# Side-chain replacements in a nanobody designed against a DUF6036 nucleotidyltransferase

The target is a DUF6036 family nucleotidyltransferase from Prosthecobacter sp.

Target sequence: MEISTLTHLLRSVRESAPDRKIIVFGSSSLFASFPDVDPELLGTAVTLDADFFIDPDDQTLREKLEANFGENHAFHNVTGHYGDFVDLRLSESFPEGWRERLVPVPGFDNVFALEPVDMAVTKVAATARSRLWRRLGKGGAERGMKDINTIVALLKGGRMCLDILKKRLDGMDYEPSLIVECSQVMREIEALV

Starting nanobody, numbered sequentially rather than by an antibody scheme: EVQLVESGGGLVQPGGSLRLSCAASGSTISTYINAWYRQAPGKGRELVAGIYTGGSPGYADSVKGRFTISRDNAKNTLYLQMNSLRPEDTAVYYCAFDEFYGRGTYFLTYWGQGTLVTVSS

A model of the two together, with the target as the first chain:
């Protein structure tokens, strides 16, 4: 997603949820840490959506935001882009200390983005979980290389340290099958750097 | 809030059978990837069997052909039929549901409390 389109979405969401902290996570969160980097270099230019938490969370407010800014609603139809408004419970799966590492979004009040290493850990874990389930059942959705390519681009560009990513991932409390699969995803990333 | 309650564990002789149940409340079972895990004493939890949204069931090699995972959407219940039980199947068995967020980009796992299966002569 281009930064001008993301800024327009953020402004609209900020205005529609004035009493909430807004947290951008997923690959679109990188714009706050790297505002001068071409999204194409990070593999984020093809991203049509941005993932949001609102804090405090409110299901009714999320549904209202989805109805205005979600996929196949007015904002998407006009701009080609949309927001996903996610239950804050998902953050229970984030690395410890993720709230303290949030990156303020320049030009916005009370709007933050997930720190790049925390974002990378969530993407490694999601990729690993999807691969684990696909191997067992054959019927799961396939995840493409998009998230791996973004992490590789951050590492190659010197925008993220591999040792810090590994350490943060190792600090997660995962069951053994997920730990093994995360290690395989990390070996793939390392081979591409 | 999603809650998962396992039942059906117990003591059984080698070669015997048990059927485990996992009753779900607070959400609809079919919207999740459903799985059974087990944890033997002194070991980590291992994945035993899973049912994917829109997919066929899958099994770990150690239980393939002996265990059958199934679900009953009307009762909101996941099952594990365990046949030809062996002493190495002794473990606490857990059901787990993966809920995916952001159109499948992220997940959160809900766990039950576990039910003990002991296979001993």
């Amino acid at each position: 997603m281009e930064i001008s389109t993301l800024t327009h979405l953020l402004r609209s969401v900020r205005e529609s949820a004035p009493d909430r902290k807004i947290i951008v996570f997923g690959s679109s969160s990188l714009f706050a840490s790297f505002p001068d980097v071409d999204p194409e270099l990070l593999g984020t230019a093809v991203t049509l959506d941005a993932d949001f938490f609102i804090d405090p969370d409110d299901q009714t407010l999320r549904e209202k935001l989805e109805a205005n800014f979600g996929e196949n609603h007015a904002f998407h139809n006009v701009t080609g882009h949309y927001g996903d408004f996610v239950d804050l419970r998902l953050s229970e799966s984030f690395p410890e200390g993720w709230r303290e590492r949030l990156v303020p979004v320049p030009g916005f009040d009370n709007v933050f983005a997930l720190e790049p290493v925390d974002m990378a850990v969530t993407k490694v874990a999601a990729t690993a979980r999807s691969r684990l389930w696909r191997r067992l059942g054959k019927g799961g959705a396939e995840r493409g290389m998009k998230d791996i390519n973004t992490i590789v681009a951050l590492l190659k560009g010197g925008r993220m340290c591999l040792d810090i990513l590994k350490k943060r991932l190792d600090g997660m409390d995962y069951e053994p099958s997920l730990i093994v699969e995360c290690s395989q995803v990390m070996r793939e990333i390392e081979a591409l750097v | 809030e999603v809650q998962l309650v396992e039942s059906g564990g117990g003591l059984v002789q080698p070669g015997g059978s048990l059927r485990l149940s996992c009753a779900a409340s607070g959400s609809t079972i079919s919207t999740y990837i459903n799985a059974w895990y087990r944890q033997a004493p002194g070991k980590g939890r291992e994945l035993v069997a899973g049912i994917y949204t829109g997919g066929s069931p899958g099994y770990a090699d150690s239980v393939k052909g002996r265990f059958t995972i199934s679900r009953d959407n009307a009762k909101n219940t996941l099952y594990l039929q365990m046949n030809s039980l062996r002493p190495e199947d002794t473990a606490v068995y857990y059901c787990a549901f993966d809920e995916f967020y952001g159109r499948g980009t992220y997940f959160l796992t809900y766990w039950g409390q576990g039910t003990l299966v002991t296979v001993s002569s």

All structures and effects on binding are computed, so they are plausible estimates rather than measurements.

## Round 1: p.Ile33Met + p.Tyr52Phe

Binder Ile33 in CDR1 rests against target Trp133, while Tyr52 in CDR2 grazes the target loop from Lys138 to Gly140. The prediction places the double replacement above the starting design, making it the incumbent. Met33 keeps the Trp133 contact, and Phe52 settles against target Trp133, Leu136 and Gly139. A ring without a hydroxyl may suit this nonpolar patch, although this round does not separate the two replacements.

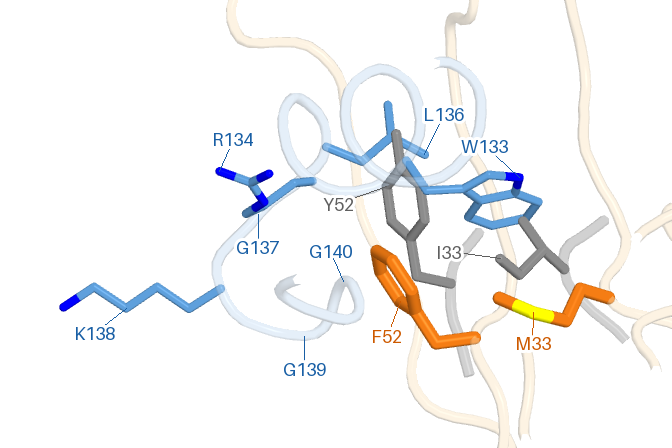
p.Ile33Met + p.Tyr52Phe, with old side chains in gray, new ones in orange and target residues, including Trp133, Leu136 and Gly139, in blue. Here and below, any dashes link polar atoms that lie close in one sampled model; the discussion ignores those that don't recur across predictions.

## Round 2: p.Ile51Phe

Binder Ile51 in CDR2 has only marginal contact with target Trp133. Once it becomes phenylalanine, the predicted interaction is severely undermined, and the incumbent stands. The complex cannot be modelled with confidence, so contacts offer no explanation. The larger ring may disturb the nanobody's own packing.

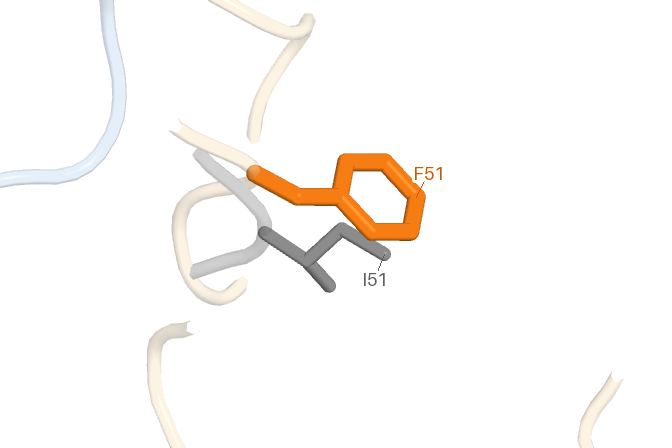
p.Ile51Phe, with no target residue near enough to be drawn.

## Round 3: p.Phe100Trp

Binder Phe100 in CDR3 lies against target Arg129. The tryptophan variant is predicted to be a better binder and becomes the incumbent. Trp100 reaches target Ser130 as well as Arg129, and binder Arg45 gains a main-chain hydrogen bond with target Ser177. The broader indole probably covers more of the target helix.

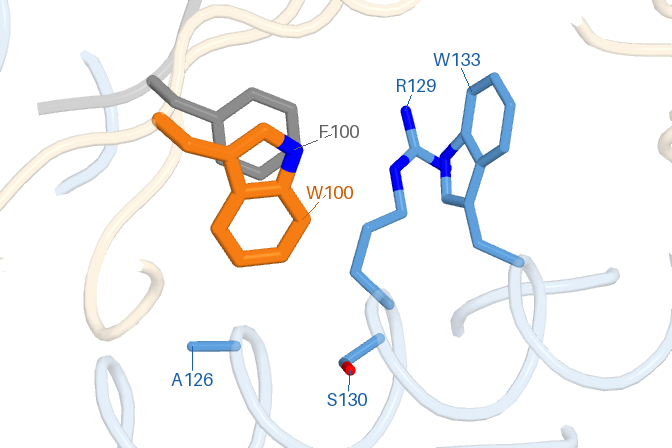
p.Phe100Trp beside target Ala126, Arg129, Ser130 and Trp133.

## Round 4: p.Gly50Ala

Binder Gly50 in CDR2 skims target Trp133 and Leu136. Alanine yields a binder expected to grip less firmly than the incumbent, and it is dropped. The new methyl group meets Trp133, but binder Arg45, Tyr106 and Trp111 lose contacts with target Ser177, Asp51 and Glu175, respectively. Even this little bulk may shift how the nanobody sits.

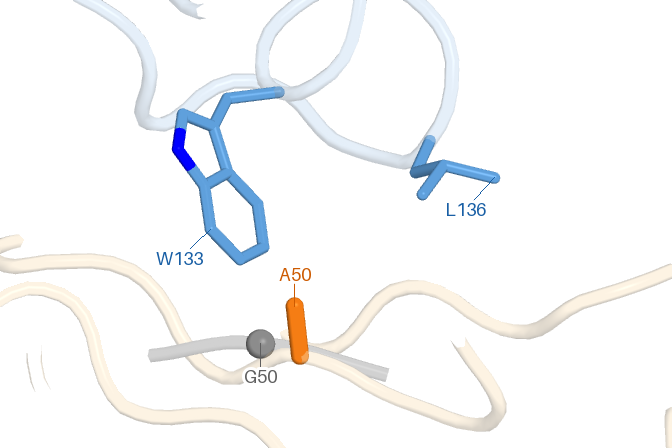
p.Gly50Ala beside target Trp133 and Leu136.

## Round 5: p.Phe52Tyr + p.Trp100Tyr

Binder Phe52 contacts target Trp133, Leu136, Gly137 and Gly139, while Trp100 covers target Arg129 and Ser130. The binder with two tyrosines is predicted to underperform the incumbent by a wide margin and is discarded. Tyr52 trades Leu136 and Gly137 for target Gly140, and Tyr100 only brushes Arg129 and Trp133. Poorer nonpolar packing at either site could be responsible.

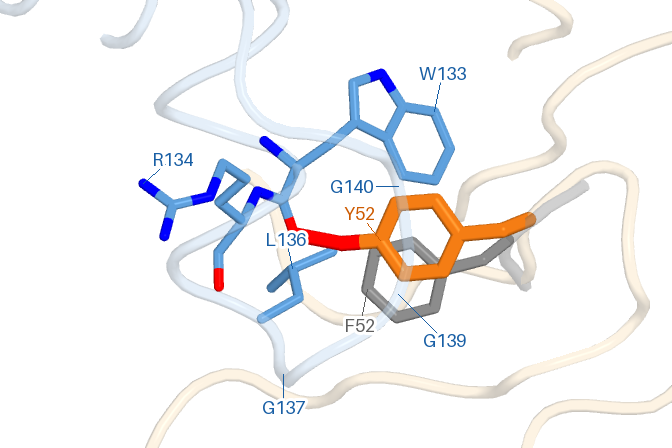
p.Phe52Tyr near target Trp133, Leu136, Gly139 and Gly140.

## Round 6: p.Phe52Tyr + p.Trp100Phe

Binder Phe52, on the target's Trp133 and Leu136 patch, and Trp100, on target Arg129 and Ser130, both revert to their starting identities. Computation places the pair far below the incumbent, which remains. Tyr52 hydrogen-bonds to the Trp133 backbone but leaves Leu136, and Phe100 gives up Ser130. The new polar bond apparently cannot offset the lost packing.

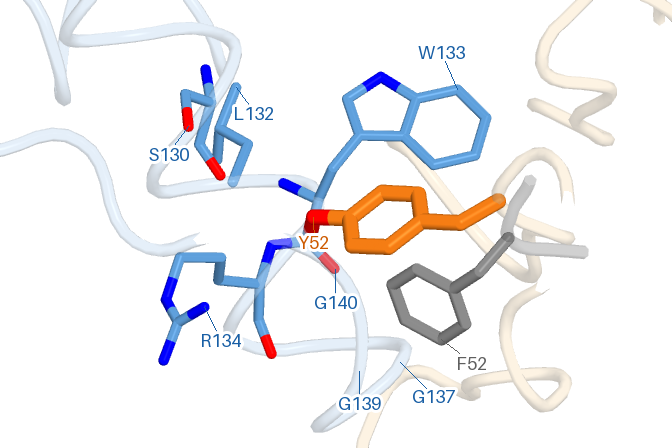
p.Phe52Tyr near target Leu132, Trp133, Gly139 and Gly140.

## Round 7: p.Gly102Ser + p.Thr105Ser

In the binder's CDR3, Gly102 has no consistent partner, and Thr105 lightly touches target Thr122, Lys123, Ala126 and Arg143. Once both become serine, the modelled interaction is strengthened, and both are carried forward. Ser102 hydrogen-bonds to target Asp51, which binder Tyr106 releases, while Ser105 keeps the same faint contacts. The gain may reflect the new bond to the carboxylate, less bulk at position 105, or both.

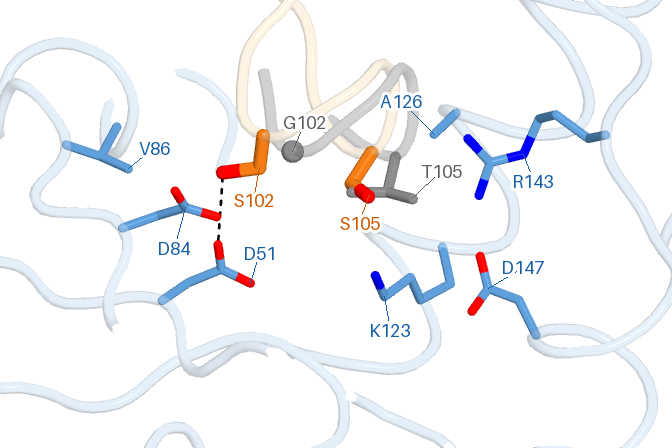
p.Gly102Ser + p.Thr105Ser near target Asp51, Lys123, Ala126 and Arg143.

## Round 8: p.Tyr101Phe + p.Tyr106Arg

Binder Tyr101 in CDR3 leans on target Val86 and Leu90. Nearby Tyr106 nestles among target Phe25, Leu90, Thr122 and Lys123, hydrogen-bonding to Lys123 and the Gly26 backbone. The double variant is expected to be a much worse binder and is set aside. Phe101 keeps the same partners. Arg106 hydrogen-bonds instead to Thr122 and the Phe25 backbone, and brings positive charge close to Lys123. Repulsion in a partly nonpolar pocket is a likely cost.

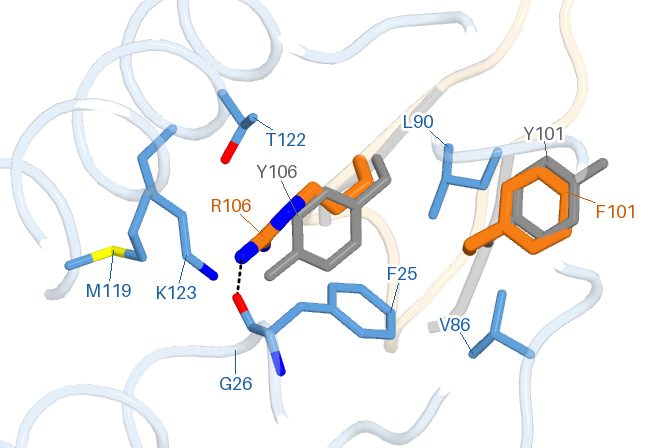
p.Tyr101Phe + p.Tyr106Arg among target Phe25, Val86, Leu90, Thr122 and Lys123.

## Round 9: p.Thr109Asn + p.Tyr110Ile

At the end of CDR3, binder Thr109 and Tyr110 hydrogen-bond to target Arg129 and Arg89, respectively. Replacing both yields a binder predicted to grip far less firmly, so the incumbent stays. No reliable binding geometry emerges. Losing the hydroxyls that face these arginines is a possible cause.

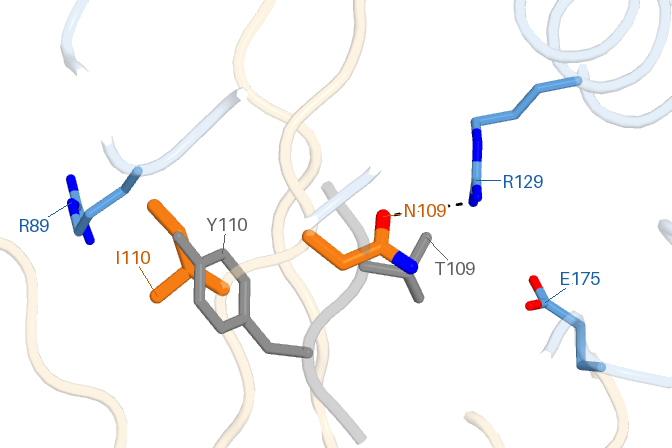
p.Thr109Asn + p.Tyr110Ile with target Arg89, Arg129 and Glu175.

## Round 10: p.Gly104Ser + p.Tyr106Phe

Binder Gly104 in CDR3 makes a backbone hydrogen bond to target Arg143, and Tyr106 bonds to target Gly26 and Lys123. The binder with both replacements underperforms the incumbent in the prediction and is not kept. Ser104 exchanges Arg143 for target Asp51 and Lys123, while Phe106 fills the pocket without hydrogen bonds. Either a reshaped loop or the missing tyrosine hydroxyl could explain this result.

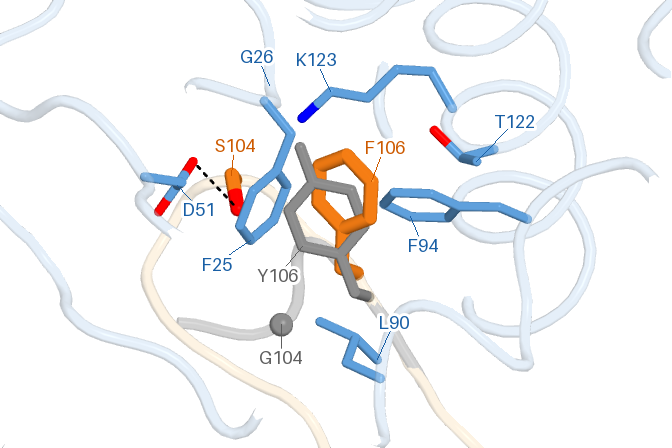
p.Gly104Ser + p.Tyr106Phe among target Phe25, Gly26, Asp51 and Lys123.

## Round 11: p.Leu108Pro + p.Tyr110Asp

Binder Leu108 in CDR3 lies across the target helix at Arg89, Leu90, Glu92 and Ser93, and binder Tyr110 bonds to Arg89. The prediction puts this pair far below the incumbent, which is retained. The nanobody's placement is too uncertain to assign contacts. Proline may distort the loop, and aspartate may be too short to reach Arg89 despite its complementary charge.

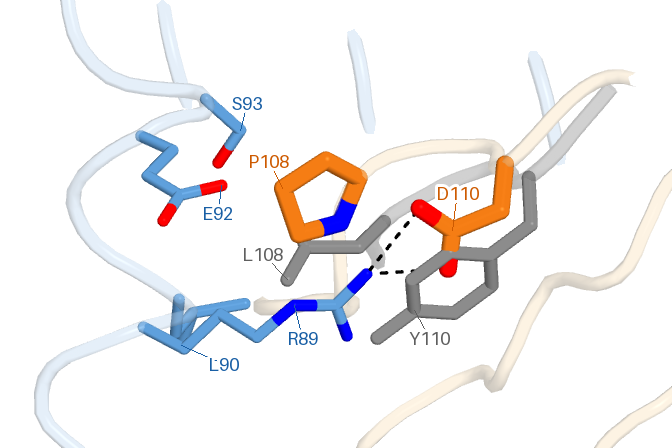
p.Leu108Pro + p.Tyr110Asp with target Arg89, Leu90, Glu92 and Ser93.

## Round 12: p.Phe52Ser + p.Phe107Thr

Binder Phe52 covers target Trp133, Leu136 and the adjoining glycines, while Phe107 in CDR3 sits against target Ala125, Ala126, Arg129 and Leu178. Once both rings are replaced, the computed interaction is greatly weakened, and the incumbent holds. Ser52 finds no lasting partner, Thr107 retains only Arg129, and binder Asp98 loses its salt bridge to that arginine. Small polar side chains presumably leave both patches underfilled.

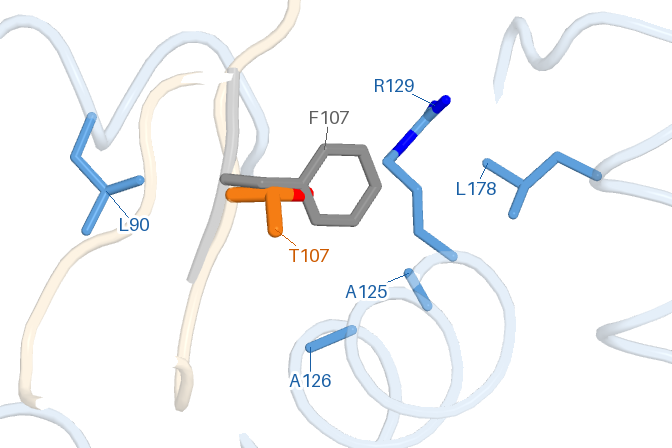
p.Phe107Thr beside target Ala125, Ala126, Arg129 and Leu178.

## Round 13: p.Phe107Trp

Binder Phe107 spans the gap from target Ala125, Ala126 and Arg129 to Leu178. The tryptophan variant is modelled as a far worse binder and is rejected. Trp107 loses Leu178, and hydrogen bonds from binder Asp98 to target Trp133 and from binder Tyr106 to target Lys123 disappear. The indole seems too large to fit without displacing its neighbors.

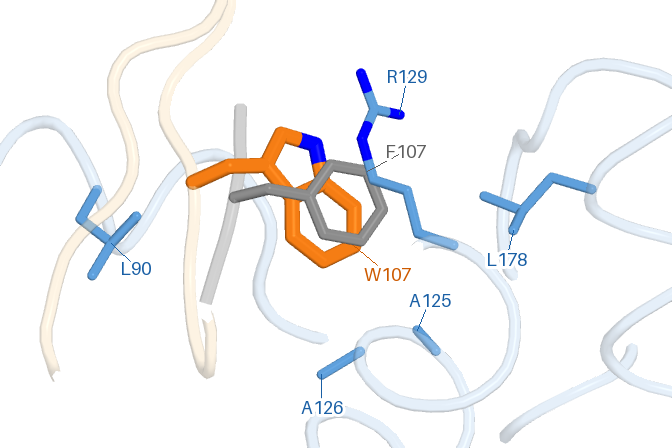
p.Phe107Trp beside target Leu90, Ala125, Ala126, Arg129 and Leu178.

## Round 14: p.Tyr106Phe

Binder Tyr106, hydrogen-bonded to target Gly26 and Lys123, is now replaced alone. Phenylalanine yields a binder predicted to grip about as firmly as the incumbent, which stays in place. Phe106 loses the bonds but still contacts target Phe25, Gly26, Leu90, Thr122 and Lys123. The ring therefore appears to matter more than the hydroxyl, pointing to Ser104 as the liability in round 10.

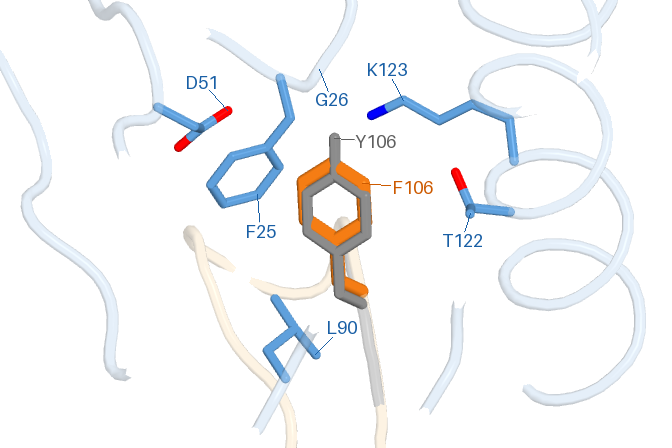
p.Tyr106Phe among target Phe25, Gly26, Leu90, Thr122 and Lys123.

## Round 15: p.Gly54Asp + p.Tyr101Phe

Binder Gly54 in CDR2 makes no persistent target contact, and Tyr101 rests on target Val86 and Leu90. The double variant is predicted to outbind the incumbent and succeeds it. Asp54 also lacks a stable partner, Phe101 keeps the same neighbors, and binder Tyr106 regains its bond to target Asp51. The contacts at the replaced positions do not explain the gain, although phenylalanine may better suit its nonpolar surroundings. Its presence here suggests that Arg106 drives the loss in round 8.

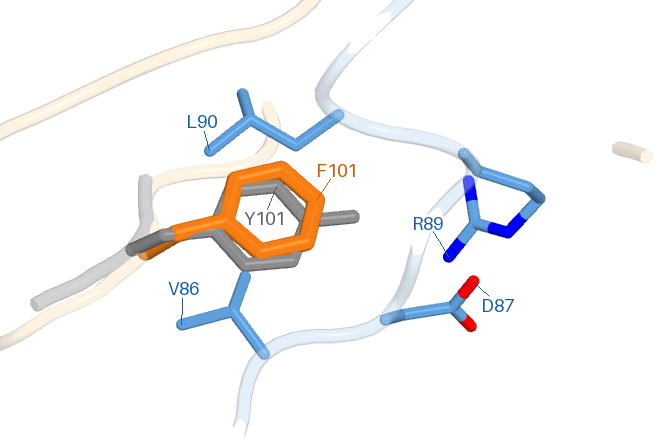
p.Tyr101Phe beside target Val86, Asp87, Arg89 and Leu90.

## Round 16: p.Ser105Ile

Binder Ser105 makes glancing contact with target Lys123, Ala126 and Arg143. Computation places the isoleucine variant far below the incumbent, and serine is kept. Ile105 touches those residues just as lightly. Binder Tyr106 loses target Asp51, while binder Phe52, Asp54 and Ser56 all engage target Lys138. These contacts hardly account for so large a drop, but a bulky, branched side chain may strain CDR3.

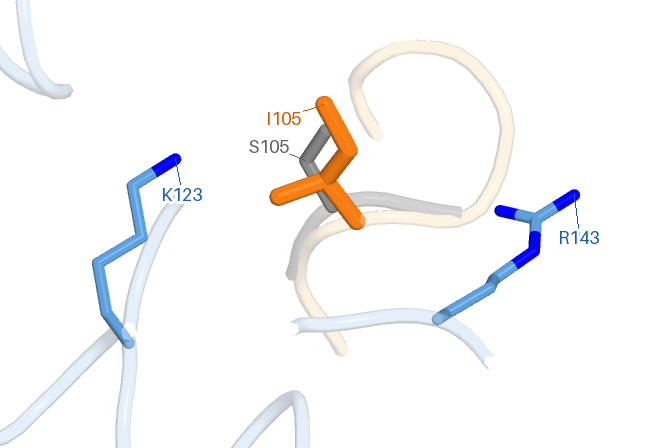
p.Ser105Ile near target Lys123 and Arg143.

## The resulting design and the target's preferences

The best design is the incumbent from round 15, carrying p.Ile33Met + p.Tyr52Phe + p.Gly54Asp + p.Phe100Trp + p.Tyr101Phe + p.Gly102Ser + p.Thr105Ser. It is predicted to bind far better than the starting nanobody, with a confidently modelled interface.

Final sequence: EVQLVESGGGLVQPGGSLRLSCAASGSTISTYMNAWYRQAPGKGRELVAGIFTDGSPGYADSVKGRFTISRDNAKNTLYLQMNSLRPEDTAVYYCAFDEWFSRGSYFLTYWGQGTLVTVSS

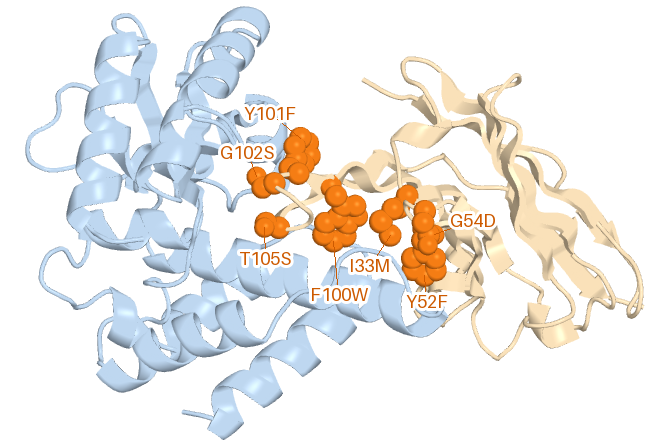
The whole final complex, with the target in pale blue, the binder in pale orange and side chains that differ from the start as orange spheres.

The predictions favor aromatic side chains sized to each target patch. Binder Phe52 covers target Trp133 and Leu136, Trp100 lies on target Arg129, and Phe101 meets target Val86 and Leu90. Either tyrosine or phenylalanine at binder position 106 fills the pocket by target Phe25 and Lys123, whereas position 107 prefers phenylalanine to the larger tryptophan.

Around these rings, the favored design keeps polar partners for the target's charges. Binder Tyr37, Asp98 and Thr109 engage target Arg129, binder Glu99 and Tyr110 engage target Arg89, and binder Ser102 and Arg103 pair with target Asp51 and Glu71.

The predictions also favor keeping binder Gly50, Ile51, Ser105 and probably Gly104 rather than enlarging them. They disfavor positive charge beside target Lys123, exchanging the rings at binder positions 52 and 107 together for small polar residues, and the paired replacements tried across binder Leu108, Thr109 and Tyr110.